The target is an HMA domain-containing protein from Bacteroidota: MNTLKFKSNINCTGCLSKVTPVMNDEKAIQQWDVNLEHDDRTLTVETNDLSAEEVQKIVGKVGFKAQLIED

The starting antibody Fv, numbered sequentially along each chain, is: VH: QVQLVQSGAEVKETGESLNISCKVSGNSFTDYFISWVRQMPGNGLEWMGRIFLGESFTNYRPSFQGHVTISADKSTSTAYLQWRSLKASDTAMYYCARDELIKLKRRGYNQAFDIWGQGTMVTVSS VL: EIVMTQSPLTLPVTPGAPASISCRSSQSLLRGKVNNLLDWYLQKPGQSPQLLIYLASTRFSGVPDRFSGSGSGTDFTLKISRVEAEDVGVYYCMQSNKPGDFGQGTRLEIK

In silico complex, binder last:
Amino acid sequence: MNTLKFKSNINCTGCLSKVTPVMNDEKAIQQWDVNLEHDDRTLTVETNDLSAEEVQKIVGKVGFKAQLIED
Amino acid sequence: QVQLVQSGAEVKETGESLNISCKVSGNSFTDYFISWVRQMPGNGLEWMGRIFLGESFTNYRPSFQGHVTISADKSTSTAYLQWRSLKASDTAMYYCARDELIKLKRRGYNQAFDIWGQGTMVTVSS
Amino acid sequence: EIVMTQSPLTLPVTPGAPASISCRSSQSLLRGKVNNLLDWYLQKPGQSPQLLIYLASTRFSGVPDRFSGSGSGTDFTLKISRVEAEDVGVYYCMQSNKPGDFGQGTRLEIK
């Protein structure tokens, strides 16, 4: 189980509504969240199998961007 | 006070086209999904698909893909369910419902149908 | 894709008695160890469906506390502690992981 953290532009509840189905449909994502109260809008993704690039492509399907944050 | 107000009952013949509507009233924001749900006479509920009102982003249940078109007009906060050629098996009650954002325990999000339209009865005779 | 199976399909109940409705899914609805993505809806006669319970056990706003949901994974239960006449209708469970897989419904009737 890997935890990936990203700086994102998912910055509102409407953004969350849009991204929620694509994140929830991805079987390789065990858990995800966005911290709207953090300036980075930190997207946290727990996965066994996905790379940072694959997560970036998933949110990109609905017009959002994510930049990996080093642990 | 958000309400989903659907267009009126329709009586049609096979092969005709149809467009039924679901207008969001009491709310000027378009940042959520509207789902369509079918209930055939004497049967249960079937989710058909959904659209994000802010943008034309749709998801379909595979069995409905290609049979109906879901669209929206964000300037009027209205979702549509459309048939190019009705079949007798399209006779049903059709509901629209709002996919409300739900915060999960601990972390994450999901959605639930918190508000439903009053339904549109569509009757298709051969 | 997820088959939702309810039992019983018809539930006659004496007013004031408890009622219990079972819902089983063909796949686990548990996400992240604590979230069961299962909702309950009621369709009263001649009305649209209304949300009762989400996340298996959380009552929606305005739903009386005589309604409770429980269960985890693949097995879920809706309970009504004391059935009232206005509780008559068809109860549906729905998996909310990929919206749109409803159970076949349980018709609650007063006998």
């Amino acid at each position: 189980m890997n935890t990936l953290k990203f700086k994102s532009n998912i910055n509102c509840t409407g953004c969350l509504s849009k991204v929620t189905p694509v994140m929830n449909d991805e079987k390789a994502i065990q858990q995800w969240d966005v911290n709207l109260e953090h300036d980075d809008r930190t997207l946290t993704v727990e996965t066994n199998d996905l790379s940072a690039e694959e997560v970036q492509k998933i949110v990109g399907k609905v017009g959002f961007k994510a930049q990996l944050i080093e642990d | 006070q958000v309400q989903l107000v659907q267009s009126g009952a329709e009586v049609k013949e096979t092969g005709e086209s149809l467009n039924i509507s679901c207008k969001v009233s009491g709310n000027s924001f378009t940042d959520y999904f509207i789902s369509w749900v079918r209930q055939m006479p004497g049967n249960g509920l079937e989710w058909m698909g959904r659209i994000f009102l802010g943008e034309s982003f749709t998801n379909y249940r595979p069995s409905f893909q290609g049979h109906v078109t879901i669209s929206a007009d964000k300037s009027t906060s209205t979702a549509y369910l459309q048939w190019r050629s009705l079949k007798a098996s399209d006779t049903a009650m059709y509901y629209c419902a709002r996919d409300e954002l739900i915060k999960l325990k601990r972390r994450g999000y999901n959605q639930a149908f918190d508000i439903w339209g009053q339904g549109t009865m569509v009757t298709v005779s051969s | 894709e997820i088959v939702m199976t309810q039992s019983p399909l018809t539930l006659p109940v004496t007013p004031g008695a408890p009622a219990s409705i079972s819902c089983r899914s063909s796949q686990s609805l548990l996400r992240g160890k604590v979230n069961n993505l299962l909702d309950w809806y009621l369709q009263k006669p001649g009305q649209s469906p209304q949300l009762l319970i989400y996340l298996a056990s959380t009552r929606f706003s305005g739903v009386p506390d005589r309604f409770s949901g429980s269960g985890s994974g693949t097995d879920f239960t809706l309970k009504i502690s004391r059935v009232e006449a206005e509780d008559v209708g068809v109860y549906y469970c729905m998996q909310s992981n990929k919206p749109g897989d409803f159970g076949q419904g349980t018709r609650l009737e007063i006998k």

All structures and binding effects described here are predicted by computation, and none has been measured in the laboratory.

Round 1 tests H:R50->K + H:F52->G + L:G32->L, and predicted binding is greatly reduced (H: and L: mark the heavy and light chains, and target residues have no prefix). In the starting design, which remains the baseline, H:R50 rests on P21, H:F52 covers S17 and K18, and L:G32 grazes Q31. The variant cannot be placed reliably on the target, possibly in part because glycine leaves that helical surface uncovered.

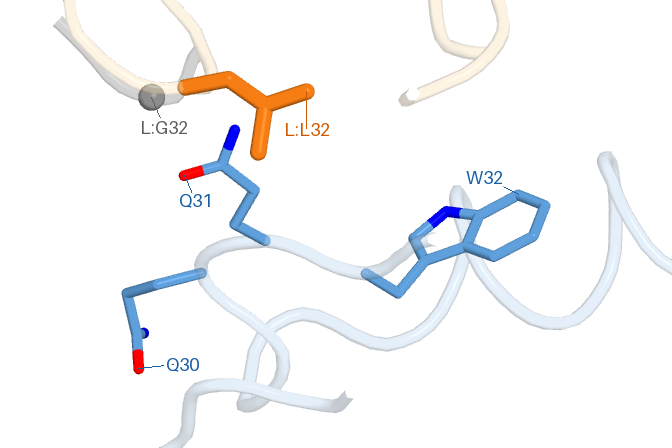
L:G32->L near Q30, Q31 and W32, overlaid on the baseline pose, with the old side chain gray, the new one orange and target residues blue. Each close-up shows one of several predicted models, with close polar atoms joined by dashes; the discussion ignores those that don't recur across predictions.

In round 2, H:F52->I + H:F57->T + L:G32->T gives a much poorer predicted binder. Smaller, branched side chains replace the CDR-H2 rings that lie against S17, K18 and V62. Lost surface coverage is a plausible cause, but the new binding geometry is uncertain.

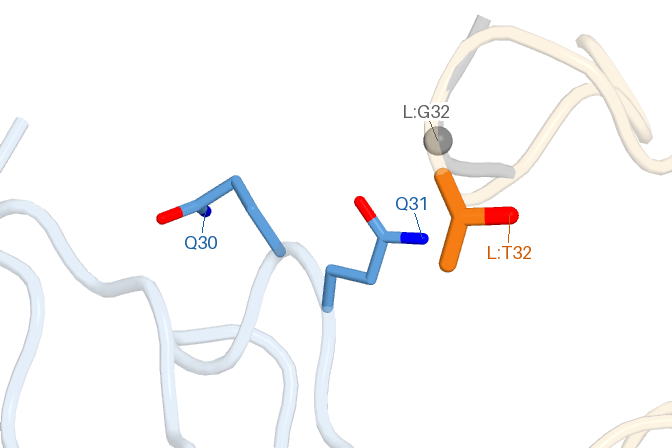
L:G32->T near Q30 and Q31, overlaid on the baseline pose.

With H:F52->M + L:G32->L in round 3, predicted binding is reduced. Methionine is hydrophobic but offers S17 and K18 no flat ring, and no dependable pose emerges. The loss is smaller than in round 1, which shares L:G32->L, suggesting an added cost from that round's heavy-chain substitutions.

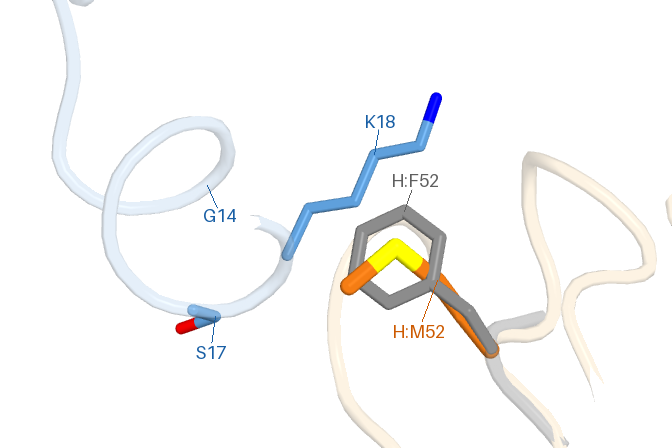
H:F52->M near G14, S17 and K18, overlaid on the baseline pose.

Round 4 introduces H:F57->Y + L:R31->K and leaves predicted binding essentially unchanged. The ring at H:57 moves from V62 to V22 and K61, while L:K31 loses arginine's hydrogen bond to N24. Elsewhere, H:D31 replaces H:E55 as the salt-bridge partner of K18, and H:R50 pairs with D25. Gains and losses appear to cancel, and the baseline is retained.

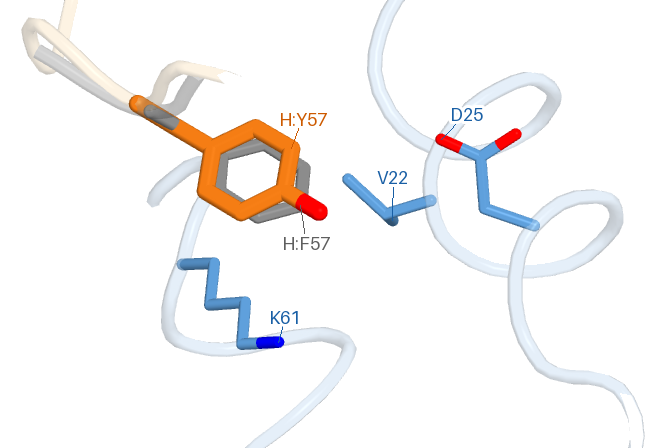
H:F57->Y near V22, D25 and K61, with the old binder overlaid on the new pose.

The round 5 variant, H:F33->L + H:F52->W + H:Y109->D, is a far poorer predicted binder. In the baseline, H:F33 meets P21, while H:Y109 in CDR-H3 lies against L16 and W32 and forms a backbone hydrogen bond with N24. Aspartate probably suits that nonpolar patch badly, although the variant's contacts cannot be assigned.

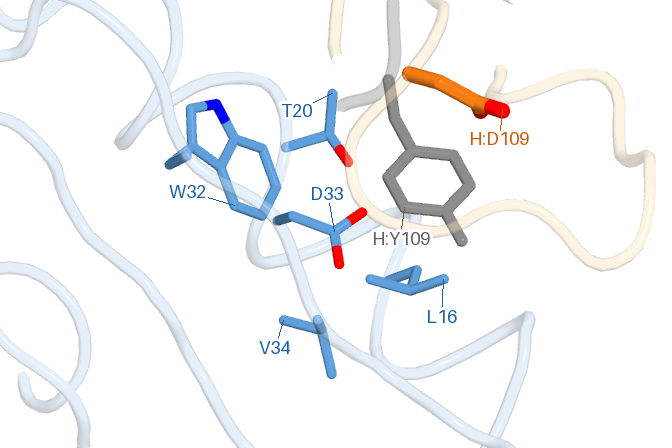
H:Y109->D with L16, T20 and W32.

Predicted binding is sharply reduced by H:L101->A + H:G108->N + H:Y109->F in round 6. Alanine shortens a side chain that reaches L16, asparagine adds bulk beside W32 and D33, and phenylalanine lacks the tyrosine hydroxyl. Keeping a ring at H:109 is not enough to preserve a well-defined complex in this combination.

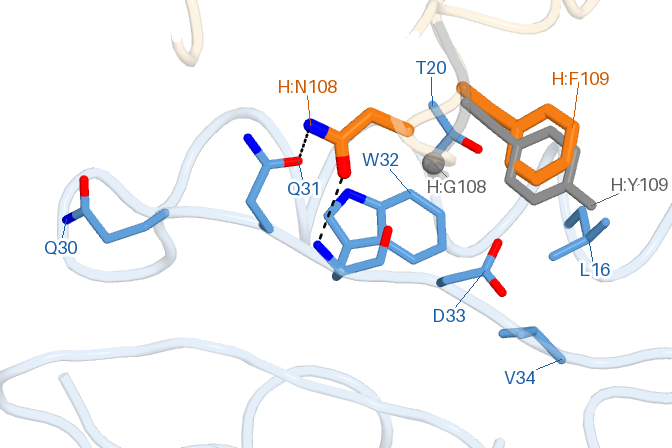
H:Y109->F + H:G108->N with L16, W32 and D33.

Round 7 tests H:E55->D + H:K103->R, and predicted binding is greatly improved. The shorter acid at H:55 keeps the salt bridge with K18, which H:F57 now also contacts. Where H:K103 only brushes D33, H:R103 forms a salt bridge, plausibly through the reach and broad charged end of arginine. Either substitution may contribute, and both enter the baseline.

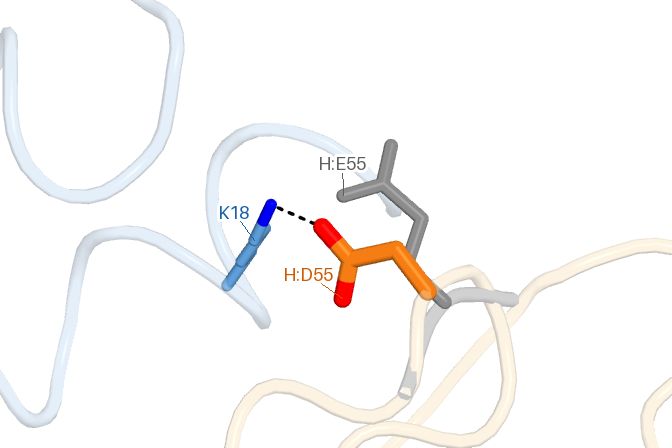
H:E55->D with K18.

In round 8, H:R107->N + H:Y109->L + H:N110->L yields a much poorer predicted binder. Baseline H:R107 lies along Q31 and D33 and pairs with E46, while H:N110 hydrogen-bonds to N24. The substitutions remove that charge, that amide and the ring beside W32, which may explain why the variant finds no clear placement.

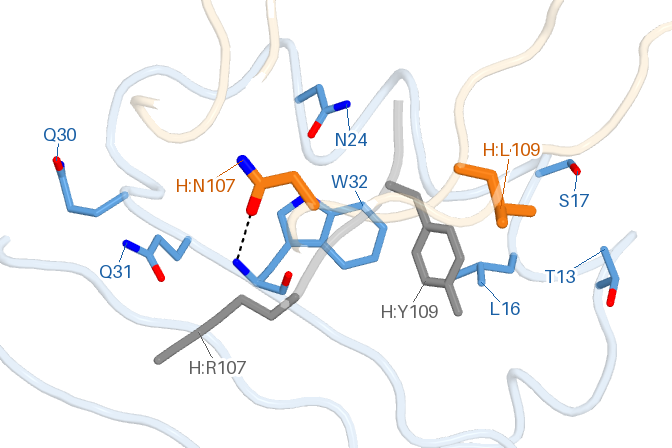
H:Y109->L + H:R107->N with L16, N24, Q31 and W32.

Round 9 combines H:F33->Y + H:Y109->T + H:Q111->R, with greatly reduced predicted binding. In the baseline, H:F33 spans S17, K18 and P21, and H:Q111 hydrogen-bonds to the S17 backbone. Threonine may be too small to cover L16 and W32, and arginine may crowd the helix, but the pose is too uncertain to tell.

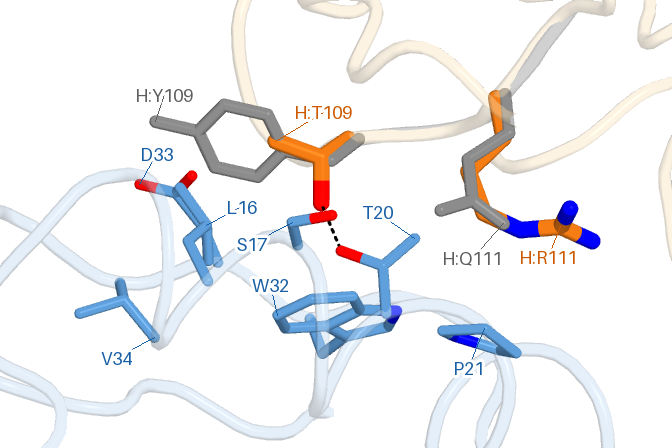
H:Y109->T + H:Q111->R with L16, S17, P21 and W32.

H:G108->L + H:Y109->H + L:R31->K makes the round 10 design a far poorer predicted binder. Baseline H:G108 forms a backbone hydrogen bond with D33, a close approach that leucine could obstruct. Histidine also presents a smaller, more polar ring to L16 and W32. The new contacts remain unresolved.

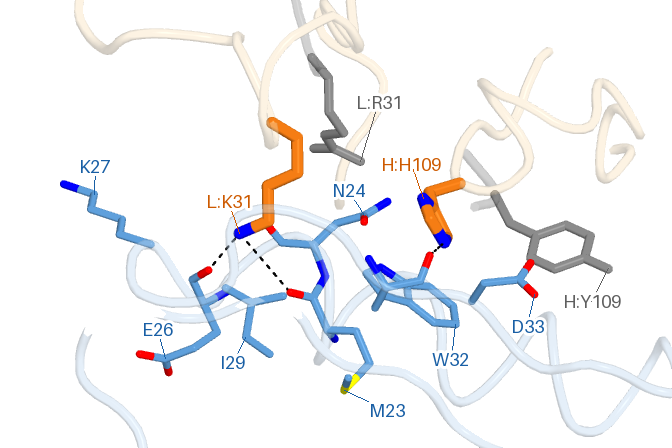
H:Y109->H + L:R31->K with N24, I29, W32 and D33.

In round 11, predicted binding is reduced with H:F33->I + L:N97->Y + L:K98->N. H:I33 keeps the contact with S17 but loses K18 and P21, suggesting that a ring covers this helix better. The light chain offers little in return: L:Y97 just reaches N24, and L:N98 loses lysine's faint contacts with D25 and K27.

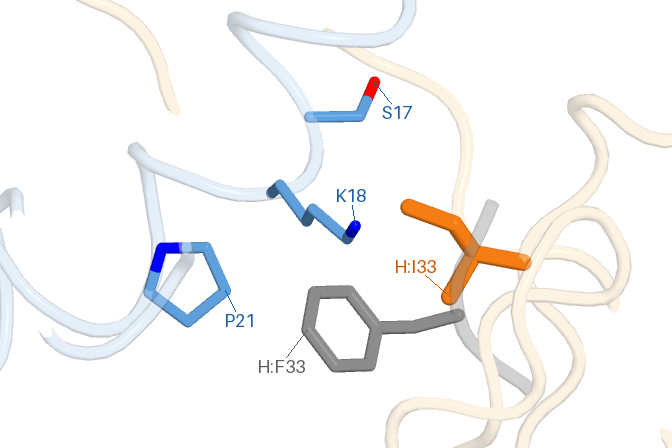
H:F33->I with S17, K18 and P21.

Round 12 introduces H:T30->L + H:D55->Y + H:Y109->M and produces a much poorer predicted binder. H:T30 only skims T13 and G14, whereas the other substitutions remove the charge that pairs with K18 and the ring against L16 and W32. Those losses seem the likelier causes, though no trustworthy pose is available.

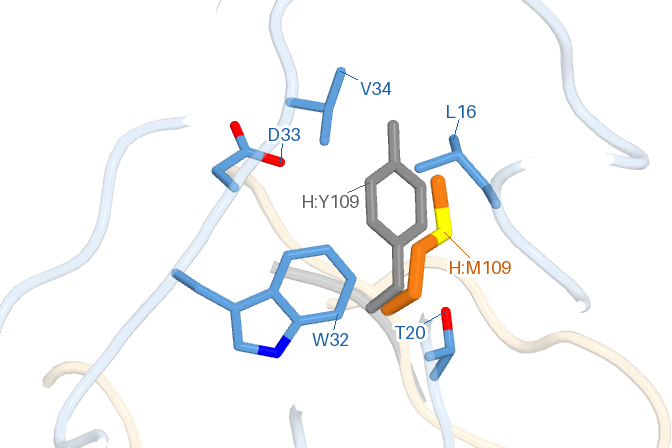
H:Y109->M with L16, T20 and W32.

With H:R103->K + H:R107->G + H:Q111->P in round 13, predicted binding is reduced. The salt bridges to D33 and E46 disappear, as does the hydrogen bond to S17. H:G107 and H:R106 gain backbone hydrogen bonds with Q31, and H:L101 reaches S17 and T20, but these gains apparently do not make up the difference.

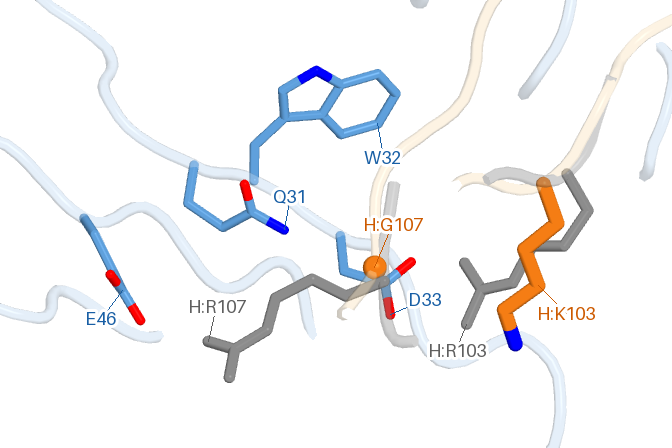
H:R107->G + H:R103->K with Q31, W32, D33 and E46.

The round 14 variant, H:F33->R + H:F52->D + H:Q111->I, is a far poorer predicted binder. H:R33 hydrogen-bonds to S17 but gives up K18 and P21, H:D52 retains only K18, and H:I111 trades the S17 hydrogen bond for contact with T20. H:R50 also leaves P21 and L:R31 leaves N24, so replacing the rings with charges may loosen the wider interface.

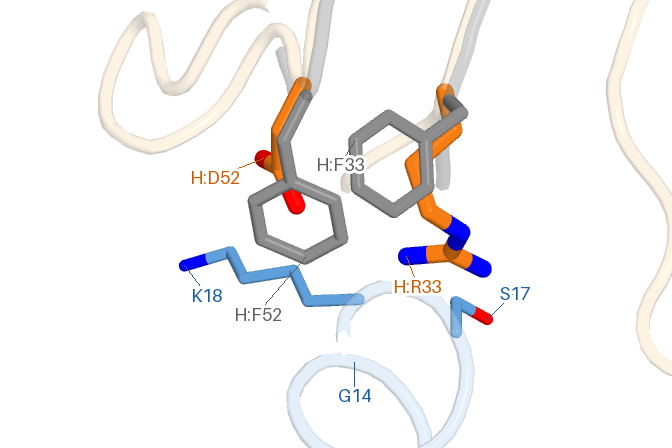
H:F33->R + H:F52->D near G14, S17 and K18, with the old binder overlaid on the new pose.

In round 15, H:Q111->L + L:R31->K + L:N97->L gives a better predicted binder. H:L111 exchanges the S17 hydrogen bond for contact with P21, whose nonpolar ring suits leucine. L:K31 loses the hydrogen bond to N24, and L:L97 makes only glancing contact with D25. The contacts point to H:L111 as the likeliest source of the gain, but its effect is not isolated. All three substitutions join the baseline.

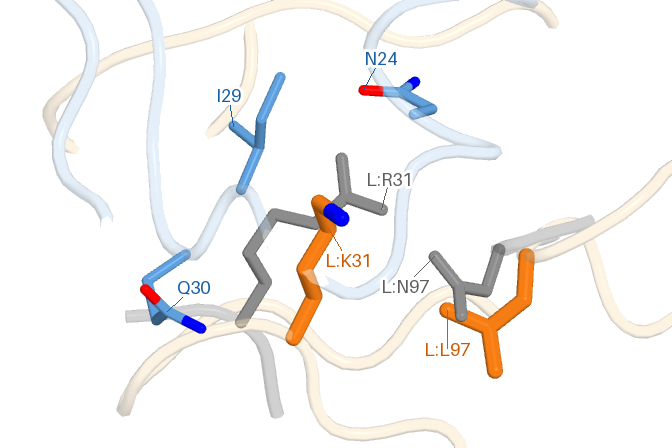
L:R31->K + L:N97->L with N24, I29 and Q30.

Round 16 combines H:F52->W + H:F57->Y + L:K98->R, and predicted binding is improved. The larger ring of H:W52 covers S17 as well as K18, while H:Y57 keeps V62 but releases K18. H:L111 extends to T20, and L:K31 gains a hydrogen bond to N24. L:98 shifts from the edge of D25 to sit near the like charge of K27, which does not explain a gain. Broader coverage of the helix may outweigh that repulsion, and this variant becomes the baseline.

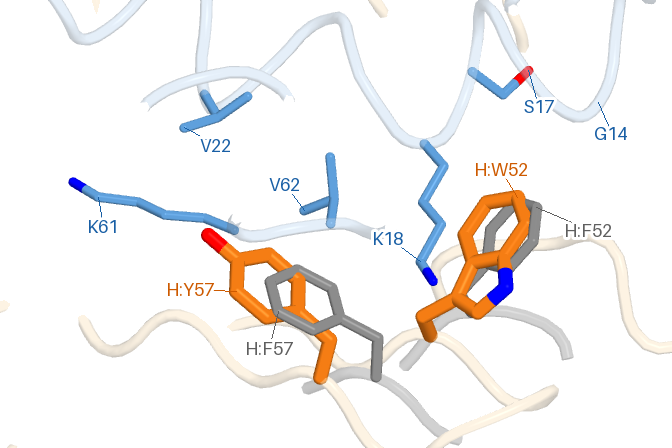
H:F52->W + H:F57->Y with S17, K18, K61 and V62.

Round 17 tests H:F33->Y + H:L111->D, and predicted binding is greatly reduced. H:Y33 preserves the phenylalanine contacts and adds a hydrogen bond to the K18 backbone, but H:D111 scarcely engages T20 and P21. H:L101 also loses T13, and H:R103 loses its salt bridge with D33. A charge facing this largely nonpolar surface may unsettle CDR-H3.

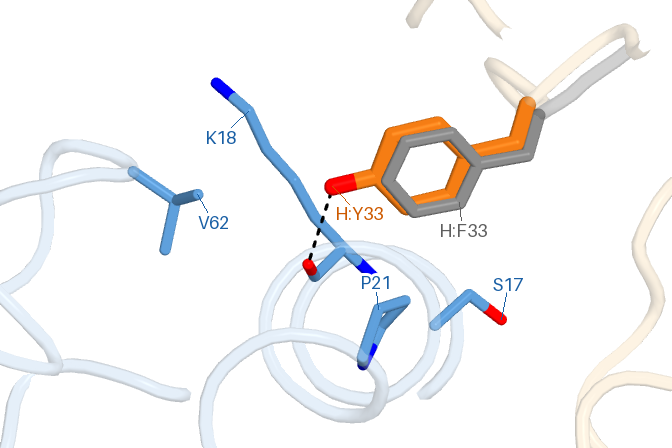
H:F33->Y with S17, K18, P21 and V62.

The best design overall is the round 16 baseline, a far better predicted binder than the start, with a confidently modelled interface. It carries H:F52->W + H:E55->D + H:F57->Y + H:K103->R + H:Q111->L + L:R31->K + L:N97->L + L:K98->R.

Its sequence is: VH: QVQLVQSGAEVKETGESLNISCKVSGNSFTDYFISWVRQMPGNGLEWMGRIWLGDSYTNYRPSFQGHVTISADKSTSTAYLQWRSLKASDTAMYYCARDELIRLKRRGYNLAFDIWGQGTMVTVSS VL: EIVMTQSPLTLPVTPGAPASISCRSSQSLLKGKVNNLLDWYLQKPGQSPQLLIYLASTRFSGVPDRFSGSGSGTDFTLKISRVEAEDVGVYYCMQSLRPGDFGQGTRLEIK

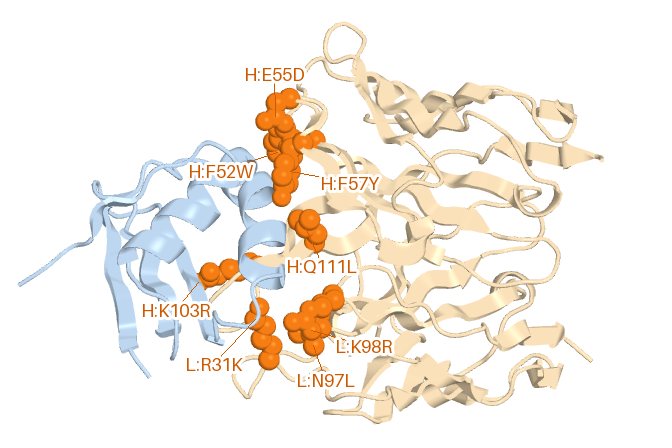
The final complex, with the target pale blue, the binder pale orange and side chains that differ from the start as orange spheres.

Because every round changes several residues, preferences at single positions are inferences. Over the helical surface formed by S17, K18, T20, P21 and V62, the predictions favor aromatic and nonpolar side chains: phenylalanine at H:33, tryptophan or phenylalanine at H:52, tyrosine or phenylalanine at H:57, and leucine at H:111, supported by H:R50 on P21. They also favor complementary charges, with H:D55 facing K18, H:R103 facing D33 and H:R107 facing E46. The remaining interface rests on H:L101 against T13 and L16, H:Y109 against L16 and W32, a compact H:G108 beside D33, and polar H:N110 and L:K31 at N24.

The predictions disfavor non-aromatic residues at H:33 and H:52, a charge at H:111, and removal of the salt bridges. Replacing H:Y109 is the most consistent liability, since every variant that does so is a far poorer predicted binder with no well-defined pose.